# Nanobody edits against a bacterial histidine kinase

The target is a histidine kinase from Bacteria; the sequence shown may be one domain of it.

Target, numbered sequentially from the first residue: MSSDIPFPAPKTGKVTFTVQKNVADLRTLFHQLNNQLGIILANAELLESRSDRNDVTVRARHIVSSTVEAIALTDSIRDCTGCSGK

Starting nanobody, numbered the same way: QVQLQESGGGLVQAGGSLRLSCAASGSTDSTFYNGWYRQAPGKQRELLASIITEDNTVYADSVKDRFTISRDNAKNTVYLQINSLKPEDTAVYYCNSRIFNSDRNVDLYWGQGTQVTVSS

Predicted starting complex, target first:
């Protein structure tokens, strides 16, 4: 059994977005994020209304609620970064 | 505030088609989600199709080869094309919109519904 070899090198975190990133790039990412959250929301609503299993319906309802809150948070984050817009 | 009005319902023969419209008025610039739903008597309301920003769409499996959701932003109108109609499609059809408001919350608006009746 190896001692600790599998650990990756230290990470600097969010280096995928360098200082070269501009406001237009961030606006695009917020749009993309909201699109994915909208897709999640729609699929959760499908699960909520089409399942006859109570445990599935309860989980789907929680996903709907949390996804709506996440969408609202992305808008707040966008405003904080100065990326106001549609 | 936003108001939604559905139209385009009516009586149609089985195998026929209708195009439903959901016209929005008011402050719609921050709309990020529109959906079409239906409710038959004695049944739960069910999602049929959604259209999100960037015109990504989601369909219920039961309708995905017969129904098409689309949007005309210039007219603030969302459409549902419903083809190859069956008596089982008889229901009141509703549209909704989810819209960011000025307090960074999400508001949900519903239309009043339009009746679709499919005769055999």
């Amino acid at each position: 059994m190896s001692s600790d070899i599998p650990f990756p090198a230290p990470k600097t975190g969010k280096v995928t977005f360098t200082v070269q990133k501009n406001v237009a790039d961030l606006r695009t990412l917020f749009h993309q994020l909201n699109n994915q959250l909208g897709i999640i929301l729609a699929n959760a609503e499908l699960l909520e209304s089409r399942s006859d299993r109570n445990d599935v319906t309860v989980r789907a309802r929680h996903i709907v609620s949390s996804t709506v809150e996440a969408i609202a948070l992305t808008d707040s984050i966008r405003d904080c970064t100065g990326c106001s817009g549609k | 505030q936003v108001q939604l009005q559905e139209s385009g319902g009516g009586l149609v023969q089985a195998g026929g088609s209708l195009r439903l419209s959901c016209a929005a008025s008011g402050s719609t610039d921050s709309t990020f989600y529109n959906g079409w739903y239906r409710q038959a008597p004695g049944k739960q309301r069910e999602l049929l199709a959604s259209i999100i920003t960037e015109d990504n769409t989601v369909y219920a499996d039961s309708v995905k080869d017969r129904f098409t959701i689309s949007r005309d932003n210039a007219k603030n109108t969302v459409y549902l094309q419903i083809n190859s109609l069956k008596p089982e499609d008889t229901a009141v059809y509703y549209c909704n919109s989810r819209i960011f408001n000025s307090d960074r919350n999400v508001d949900l608006y519903w239309g009043q519904g339009t009746q679709v009746t499919v005769s055999s």

Every structure and every verdict on binding here is computed from a modeled interface, not measured.

## R to Y at position 98 with D to G at position 103

Both edits fall in CDR3 of the binder. In the parent sequence, here the starting nanobody, R98 packs against the target's L41 and forms a salt bridge with the target's E45. D103 has no lasting contact with the target.

In silico, the double variant's affinity declines relative to the parent sequence, which stays in place. Y98 still packs on L41, adds V68, and keeps only a hydrogen bond to E45. G103 touches nothing steadily, and the binder's R104 no longer packs on the target's D79. Losing a positive charge opposite acidic E45 probably matters, but this step cannot separate the two edits.

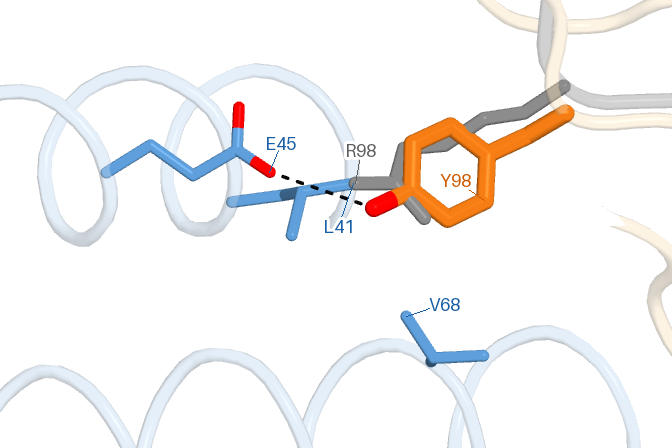
Close-up of R to Y at position 98, with the old side chain gray, the new one orange, and the target's L41, E45 and V68 blue. In every panel, a dashed line is a polar contact in that particular model; the text follows the consensus of the predictions, so the two can differ.

## Y to H at position 33 with F to R at position 100

Y33, in CDR1, packs on the target's L41 and A42 and hydrogen-bonds to E45. F100, in CDR3, packs on the target's I71 and D75.

Tagged with these two edits, the binder is predicted to bind the target far less readily, and the parent sequence is kept. The model finds no dependable placement for the variant, so there are no new contacts to read. One likely problem is a charged arginine where an aromatic ring had covered apolar I71. The histidine may also contribute; the edits are not tested apart.

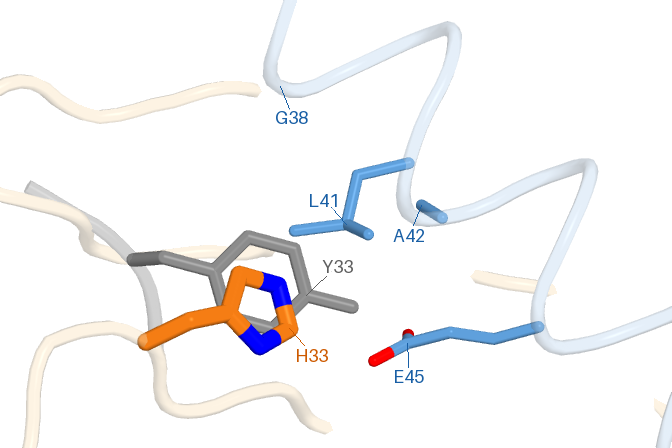
Close-up of Y to H at position 33, with the target's L41, A42 and E45.

## T to I at position 31 with T to G at position 53

T31, in CDR1, has no steady contact with the target. T53, in CDR2, hydrogen-bonds to the target's N35 through both its backbone and its side chain.

With both edits, the binder appears, by prediction, to bind the target more tightly, and this variant becomes the parent sequence. I31 still makes no steady contact, and G53 has only a marginal touch on N35. Nearby, the binder's N56 now packs on the target's N35 and I39, while Y33 no longer packs on A42. Glycine's small size may let N56 come closer, but the contacts do not fully explain the gain, and credit cannot be divided between the edits.

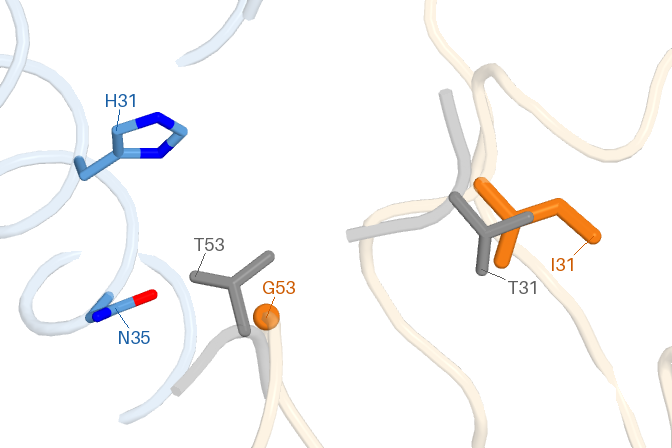
Close-up of T to I at position 31 and T to G at position 53, with the target's H31 and N35.

## R to Y at position 98 alone

This step makes the CDR3 edit without a partner. R98 again starts out packed on the target's L41 and paired by charge with E45.

With R to Y at position 98, the overall complex seems more loosely bound in the model, and the parent sequence does not change. Y98 packs on L41 and V68 and hydrogen-bonds to E45. The binder's Y33 regains packing on A42, and its S62 hydrogen-bonds to the target's R50. The added contacts do not make up the difference, perhaps because a neutral tyrosine gives up the charge attraction to E45.

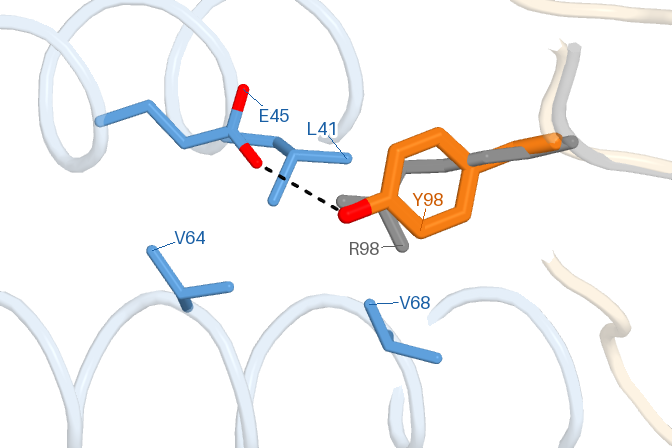
Close-up of R to Y at position 98 in the T31I, T53G background, with the target's L41, E45, V64 and V68.

## I to V at position 52

I52 sits in CDR2 and packs on the target's N35, G38 and I39.

Where I to V is made at position 52, this binder's predicted affinity slips a long way, so the edit is not carried forward. V52 packs on G38 alone, and in CDR3 the binder's V106 loses its packing on the target's A72. Valine is one carbon shorter than isoleucine, and the smaller apolar surface is a plausible reason for the thinner contact.

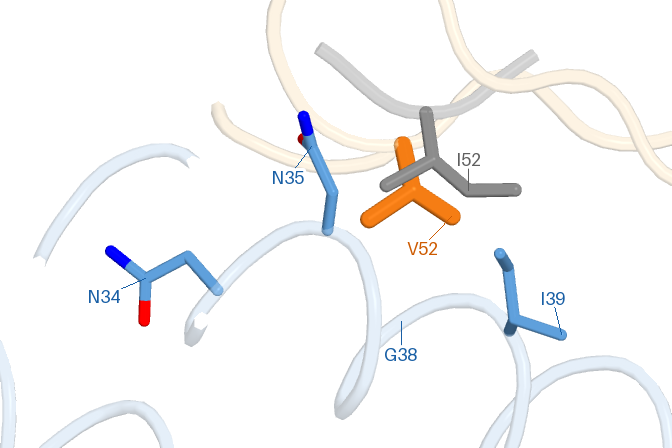
Close-up of I to V at position 52, with the target's N34, N35, G38 and I39.

## N to L at position 105

N105, in CDR3, only grazes the target's A72.

Computationally, the binder carrying N to L at position 105 binds comparably to the parent sequence, which is retained. L105 also does no more than graze A72. Leucine offers more apolar surface than asparagine, but it seems to find little here to cover.

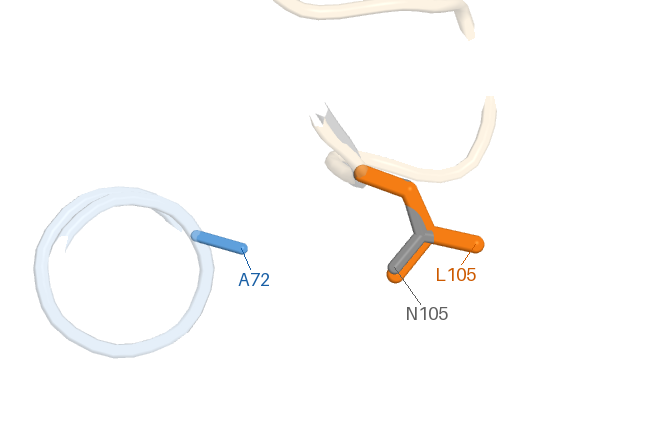
Close-up of N to L at position 105, with the target's A72.

## V to L at position 106

V106 is the next residue along CDR3, and it packs on the target's V68 and A72.

In silico, this variant's affinity improves over the parent sequence, and L106 is carried forward. L106 keeps V68 and exchanges A72 for I71. The binder's F32 now also packs on the target's N34 and G38, and L47 packs on E45 instead of A42. In return, the binder's Y37 loses its packing and hydrogen bond to E45. Leucine's larger apolar side chain probably suits the V68 and I71 surface better.

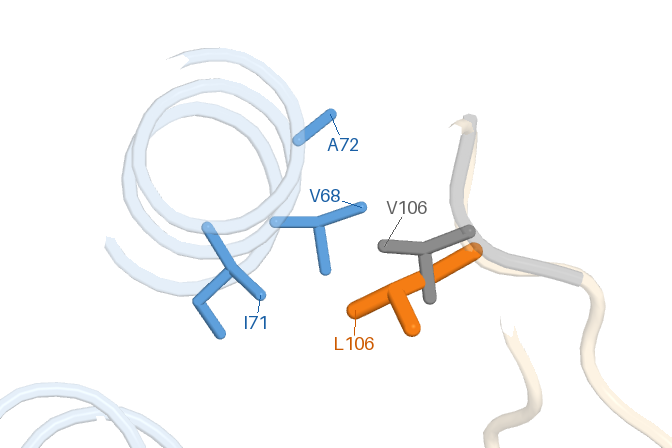
Close-up of V to L at position 106, with the target's V68, I71 and A72.

## F to M at position 32 with R to Y at position 98

F32, in CDR1, now packs on the target's N34, G38 and I71. R98 holds its salt bridge with E45.

Tagged with this pair, the binder is predicted to bind the target far less readily, and the parent sequence stands. M32 keeps only I71. Y98 packs on L41 and V68 and hydrogen-bonds to E45, and Y37 recovers a hydrogen bond to E45. Elsewhere, the binder's E46 and L47 lose contacts with the target's R50, and N56 loses its hydrogen bond to N35. Replacing an aromatic ring with a flexible chain may weaken the CDR1 contact, though the share owed to each edit is unresolved.

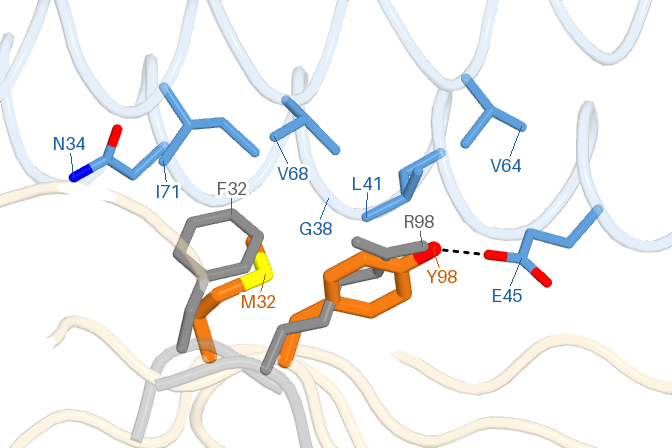
Close-up of F to M at position 32 and R to Y at position 98, with the target's N34, G38, L41, E45, V68 and I71.

## F to H at position 100 with L to Y at position 106

Both are CDR3 residues facing neighboring parts of the target: F100 packs on I71 and D75, and L106 on V68 and I71.

With these edits, the binder appears, in the model, to bind the target much less tightly, and neither is kept. No reliable pose emerges, so the new side chains' contacts are unknown. Both replacements are more polar than the residues they displace, which probably suits apolar V68 and I71 poorly. The step does not show which edit does the harm.

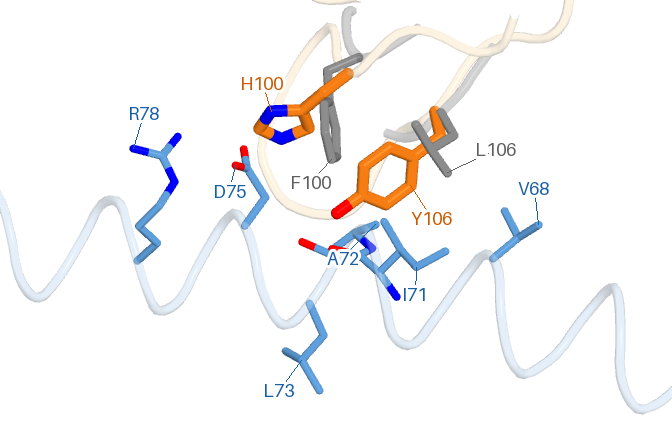
Close-up of F to H at position 100 and L to Y at position 106, laid onto the parent's pose, with the target's V68, I71, A72 and D75.

## L to R at position 108

L108 lies near the end of CDR3 and has no steady contact with the target.

With L to R at position 108, the overall complex seems just as tightly bound, by prediction, and the parent sequence is unchanged. R108 does form a salt bridge with the target's E45. R98 already pairs with that same acid, so a second positive charge may add little.

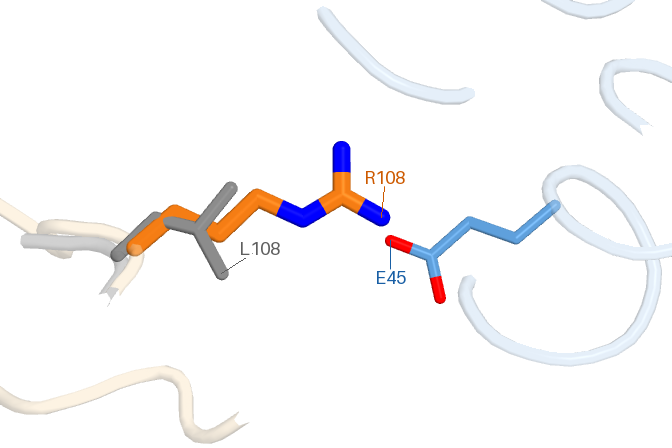
Close-up of L to R at position 108, with the target's E45.

## F to Y at position 100

F100 packs on the target's I71 and D75.

Where F to Y is made at position 100, this binder's predicted affinity is preserved, and the parent sequence remains. Y100 packs on the same two residues. Tyrosine keeps the aromatic ring, which is probably what this spot uses; its added hydroxyl brings no new listed contact.

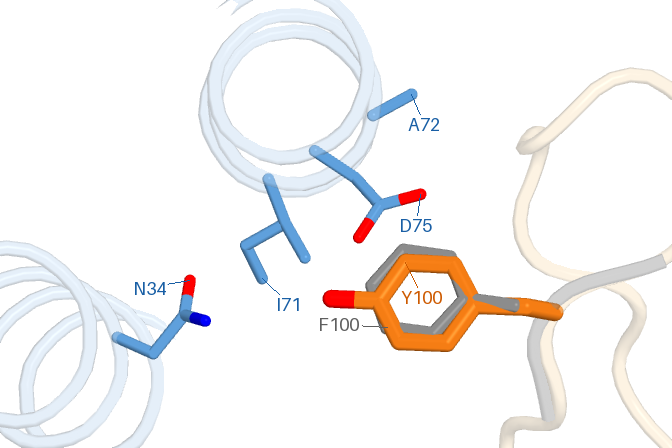
Close-up of F to Y at position 100, with the target's N34, I71, A72 and D75.

## Y to S at position 33

In the current parent sequence, Y33 packs on the target's L41 and hydrogen-bonds to E45.

Computationally, the binder carrying Y to S at position 33 binds favorably compared with the parent sequence, and it becomes the new parent. S33 itself has no steady contact with the target, while the binder's R98 gains packing on L41. The smaller serine may leave R98 more room, but the contacts alone do not account for the improvement.

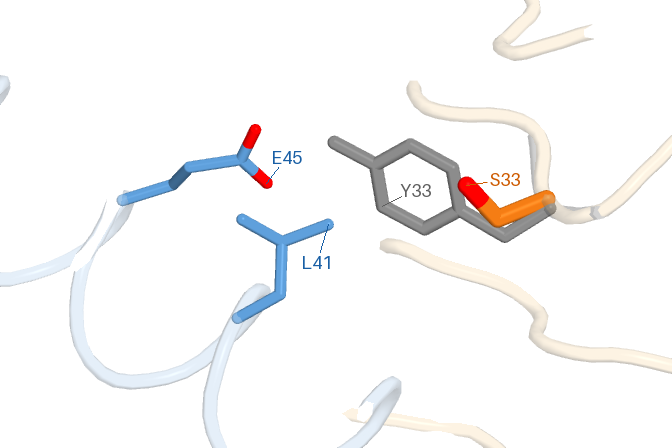
Close-up of Y to S at position 33, with the target's L41 and E45.

## I to V at position 52, beside L106 and S33

The CDR2 edit returns in a changed background, where I52 packs on the target's G38 only.

In silico, this variant's affinity is on par with the parent sequence, which is kept. V52 packs on G38 and I39, while the binder's V58 loses I39 and R98 loses L41. Both side chains are apolar, and this background seems to tolerate the shorter one. Why it does so is not clear from the contacts.

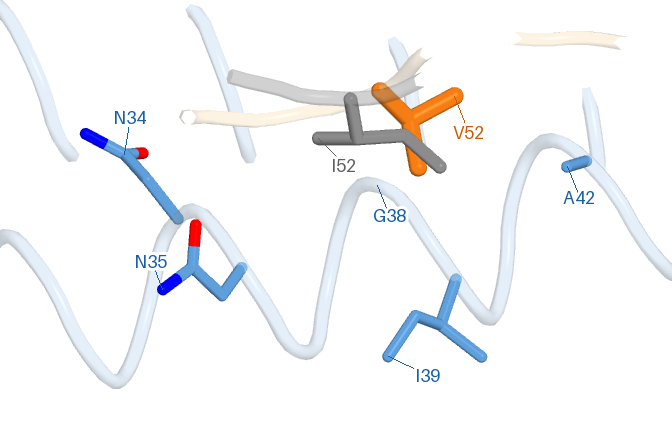
Close-up of I to V at position 52 in the L106, S33 background, with the target's N34, N35, G38, I39 and A42.

## I to V at position 52 with L to T at position 106

I52 again packs on G38, and L106 packs on the target's V68 and I71.

Tagged with both edits, the binder is predicted to bind the target far less readily, so the parent sequence holds. V52 reaches G38 and I39, but T106 keeps only V68. The binder's Q44 also loses its hydrogen bond to the backbone of the target's S49. Because the valine alone is neutral in this same background, the loss points to T106, at least when paired with V52. Threonine's more polar, shorter side chain likely covers the apolar patch less well.

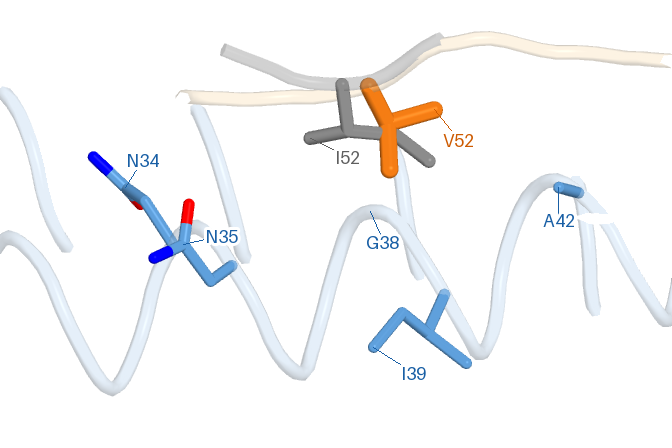
Close-up of I to V at position 52, from the variant that also carries L to T at position 106, with the target's N34, N35, G38, I39 and A42.

## T to I at position 28

T28, in CDR1, makes no steady contact with the target.

With T to I at position 28, the binder appears, by prediction, to bind the target just as tightly, and the parent sequence is retained. I28 makes no steady contact either. A change of polarity this far from the target would be expected to matter little.

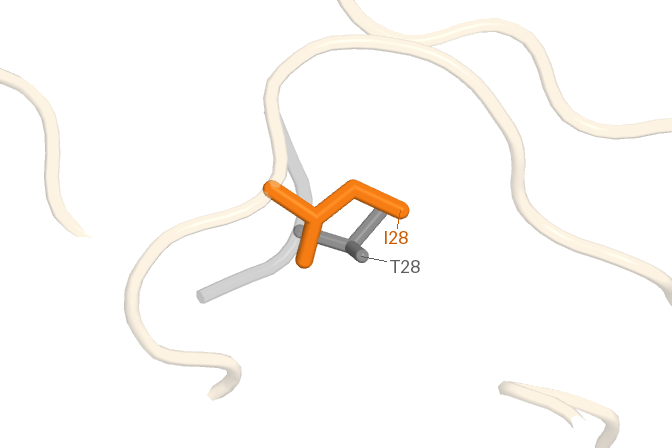
Close-up of T to I at position 28, with no target residue near enough to be drawn.

## R to N at position 104

R104, in CDR3, packs on the target's D75 and D79 and forms salt bridges with both. It also sits close to the target's R78, which carries the same charge.

With R to N at position 104, the overall complex seems just as tightly bound in the model, and the parent sequence stays. N104 hydrogen-bonds to D75 and packs on D75 and S76. Losing the attraction to two acids may be offset by relief from R78's repulsion.

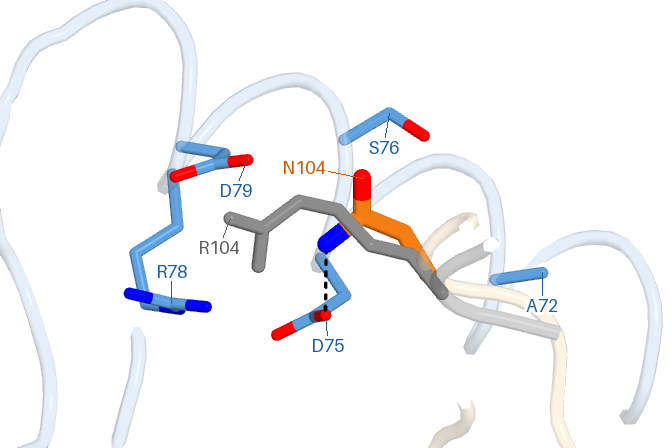
Close-up of R to N at position 104, with the target's D75, S76, R78 and D79.

## R to Y at position 98, beside S33

R98 packs on the target's L41 and pairs with E45, now with serine rather than tyrosine at binder position 33.

Where R to Y is made at position 98, this binder's predicted affinity is preserved, and the edit is not carried forward. Y98 packs on L41, E45 and V68 and hydrogen-bonds to E45, while the binder's L47 gains packing on A42. With the bulky Y33 gone, a tyrosine at 98 may fit well enough to offset the lost charge.

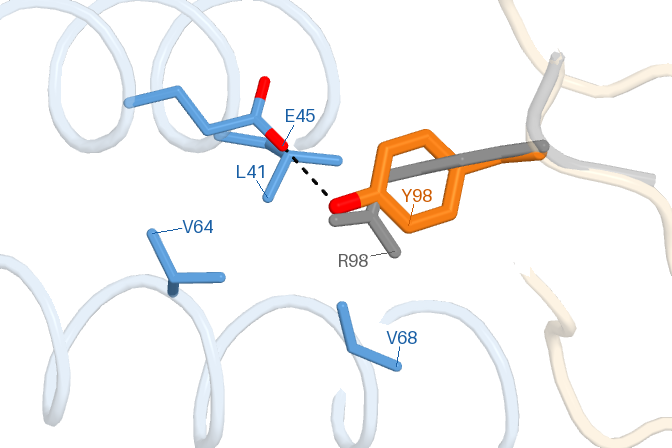
Close-up of R to Y at position 98 in the S33 background, with the target's L41, E45, V64 and V68.

## V to W at position 58 with L to F at position 106

V58, in CDR2, packs on the target's I39 and A42. L106 packs on V68 and I71.

Computationally, the binder carrying both edits binds far less favorably than the parent sequence, which is kept. The model gives no trustworthy pose, so no new contacts can be described. Both new side chains are aromatic and larger, and excess bulk is a likely cause, but the edits are not separated.

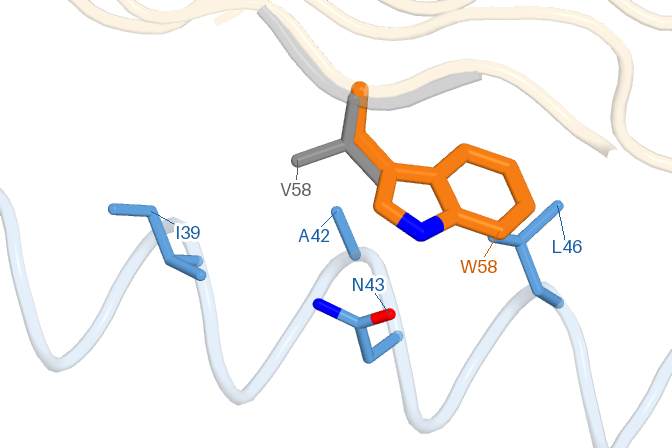
Close-up of V to W at position 58, laid onto the parent's pose, with the target's I39, A42 and L46.

## The best design overall

The best design carries T31I, Y33S, T53G and V106L, and is predicted to bind far better than the starting nanobody.

Best design: QVQLQESGGGLVQAGGSLRLSCAASGSTDSIFSNGWYRQAPGKQRELLASIIGEDNTVYADSVKDRFTISRDNAKNTVYLQINSLKPEDTAVYYCNSRIFNSDRNLDLYWGQGTQVTVSS

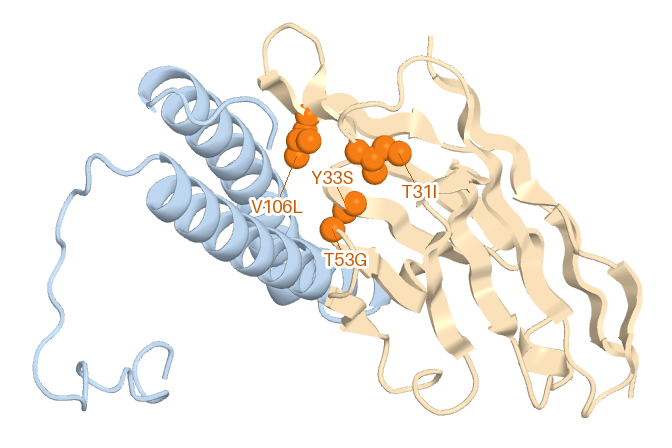
The whole complex, with the target pale blue, the binder pale orange, and the side chains that differ from the start shown as orange spheres.

## What this target wants from a binder

The predictions favor an apolar center with charged and polar contacts around it. At binder position 106, leucine is the best residue tried against the target's V68 and I71. Threonine, tyrosine and phenylalanine all appear in much weaker variants, though always alongside another edit. Position 100 favors an aromatic ring over I71 and D75: phenylalanine and tyrosine serve equally, while arginine and histidine appear only in failing pairs.

Phenylalanine at 32 and valine at 58 are the safer choices, on evidence that comes only from double edits. Position 52 wants an apolar side chain; isoleucine is safer than valine, whose cost depends on the background.

Around the center, arginine at 98 suits E45, and tyrosine matches it only once position 33 is serine. Position 33 itself need not touch the target. At 104, arginine and asparagine do equally well near D75, so a full charge is not essential. The binder's E46 pairs with the target's R50 and was never varied, so it is best left alone.

The predictions advise against polar or oversized side chains facing V68 and I71, and against counting contacts as a guide: an added salt bridge at 108 brings no gain, while losing direct contacts at 33 accompanies one.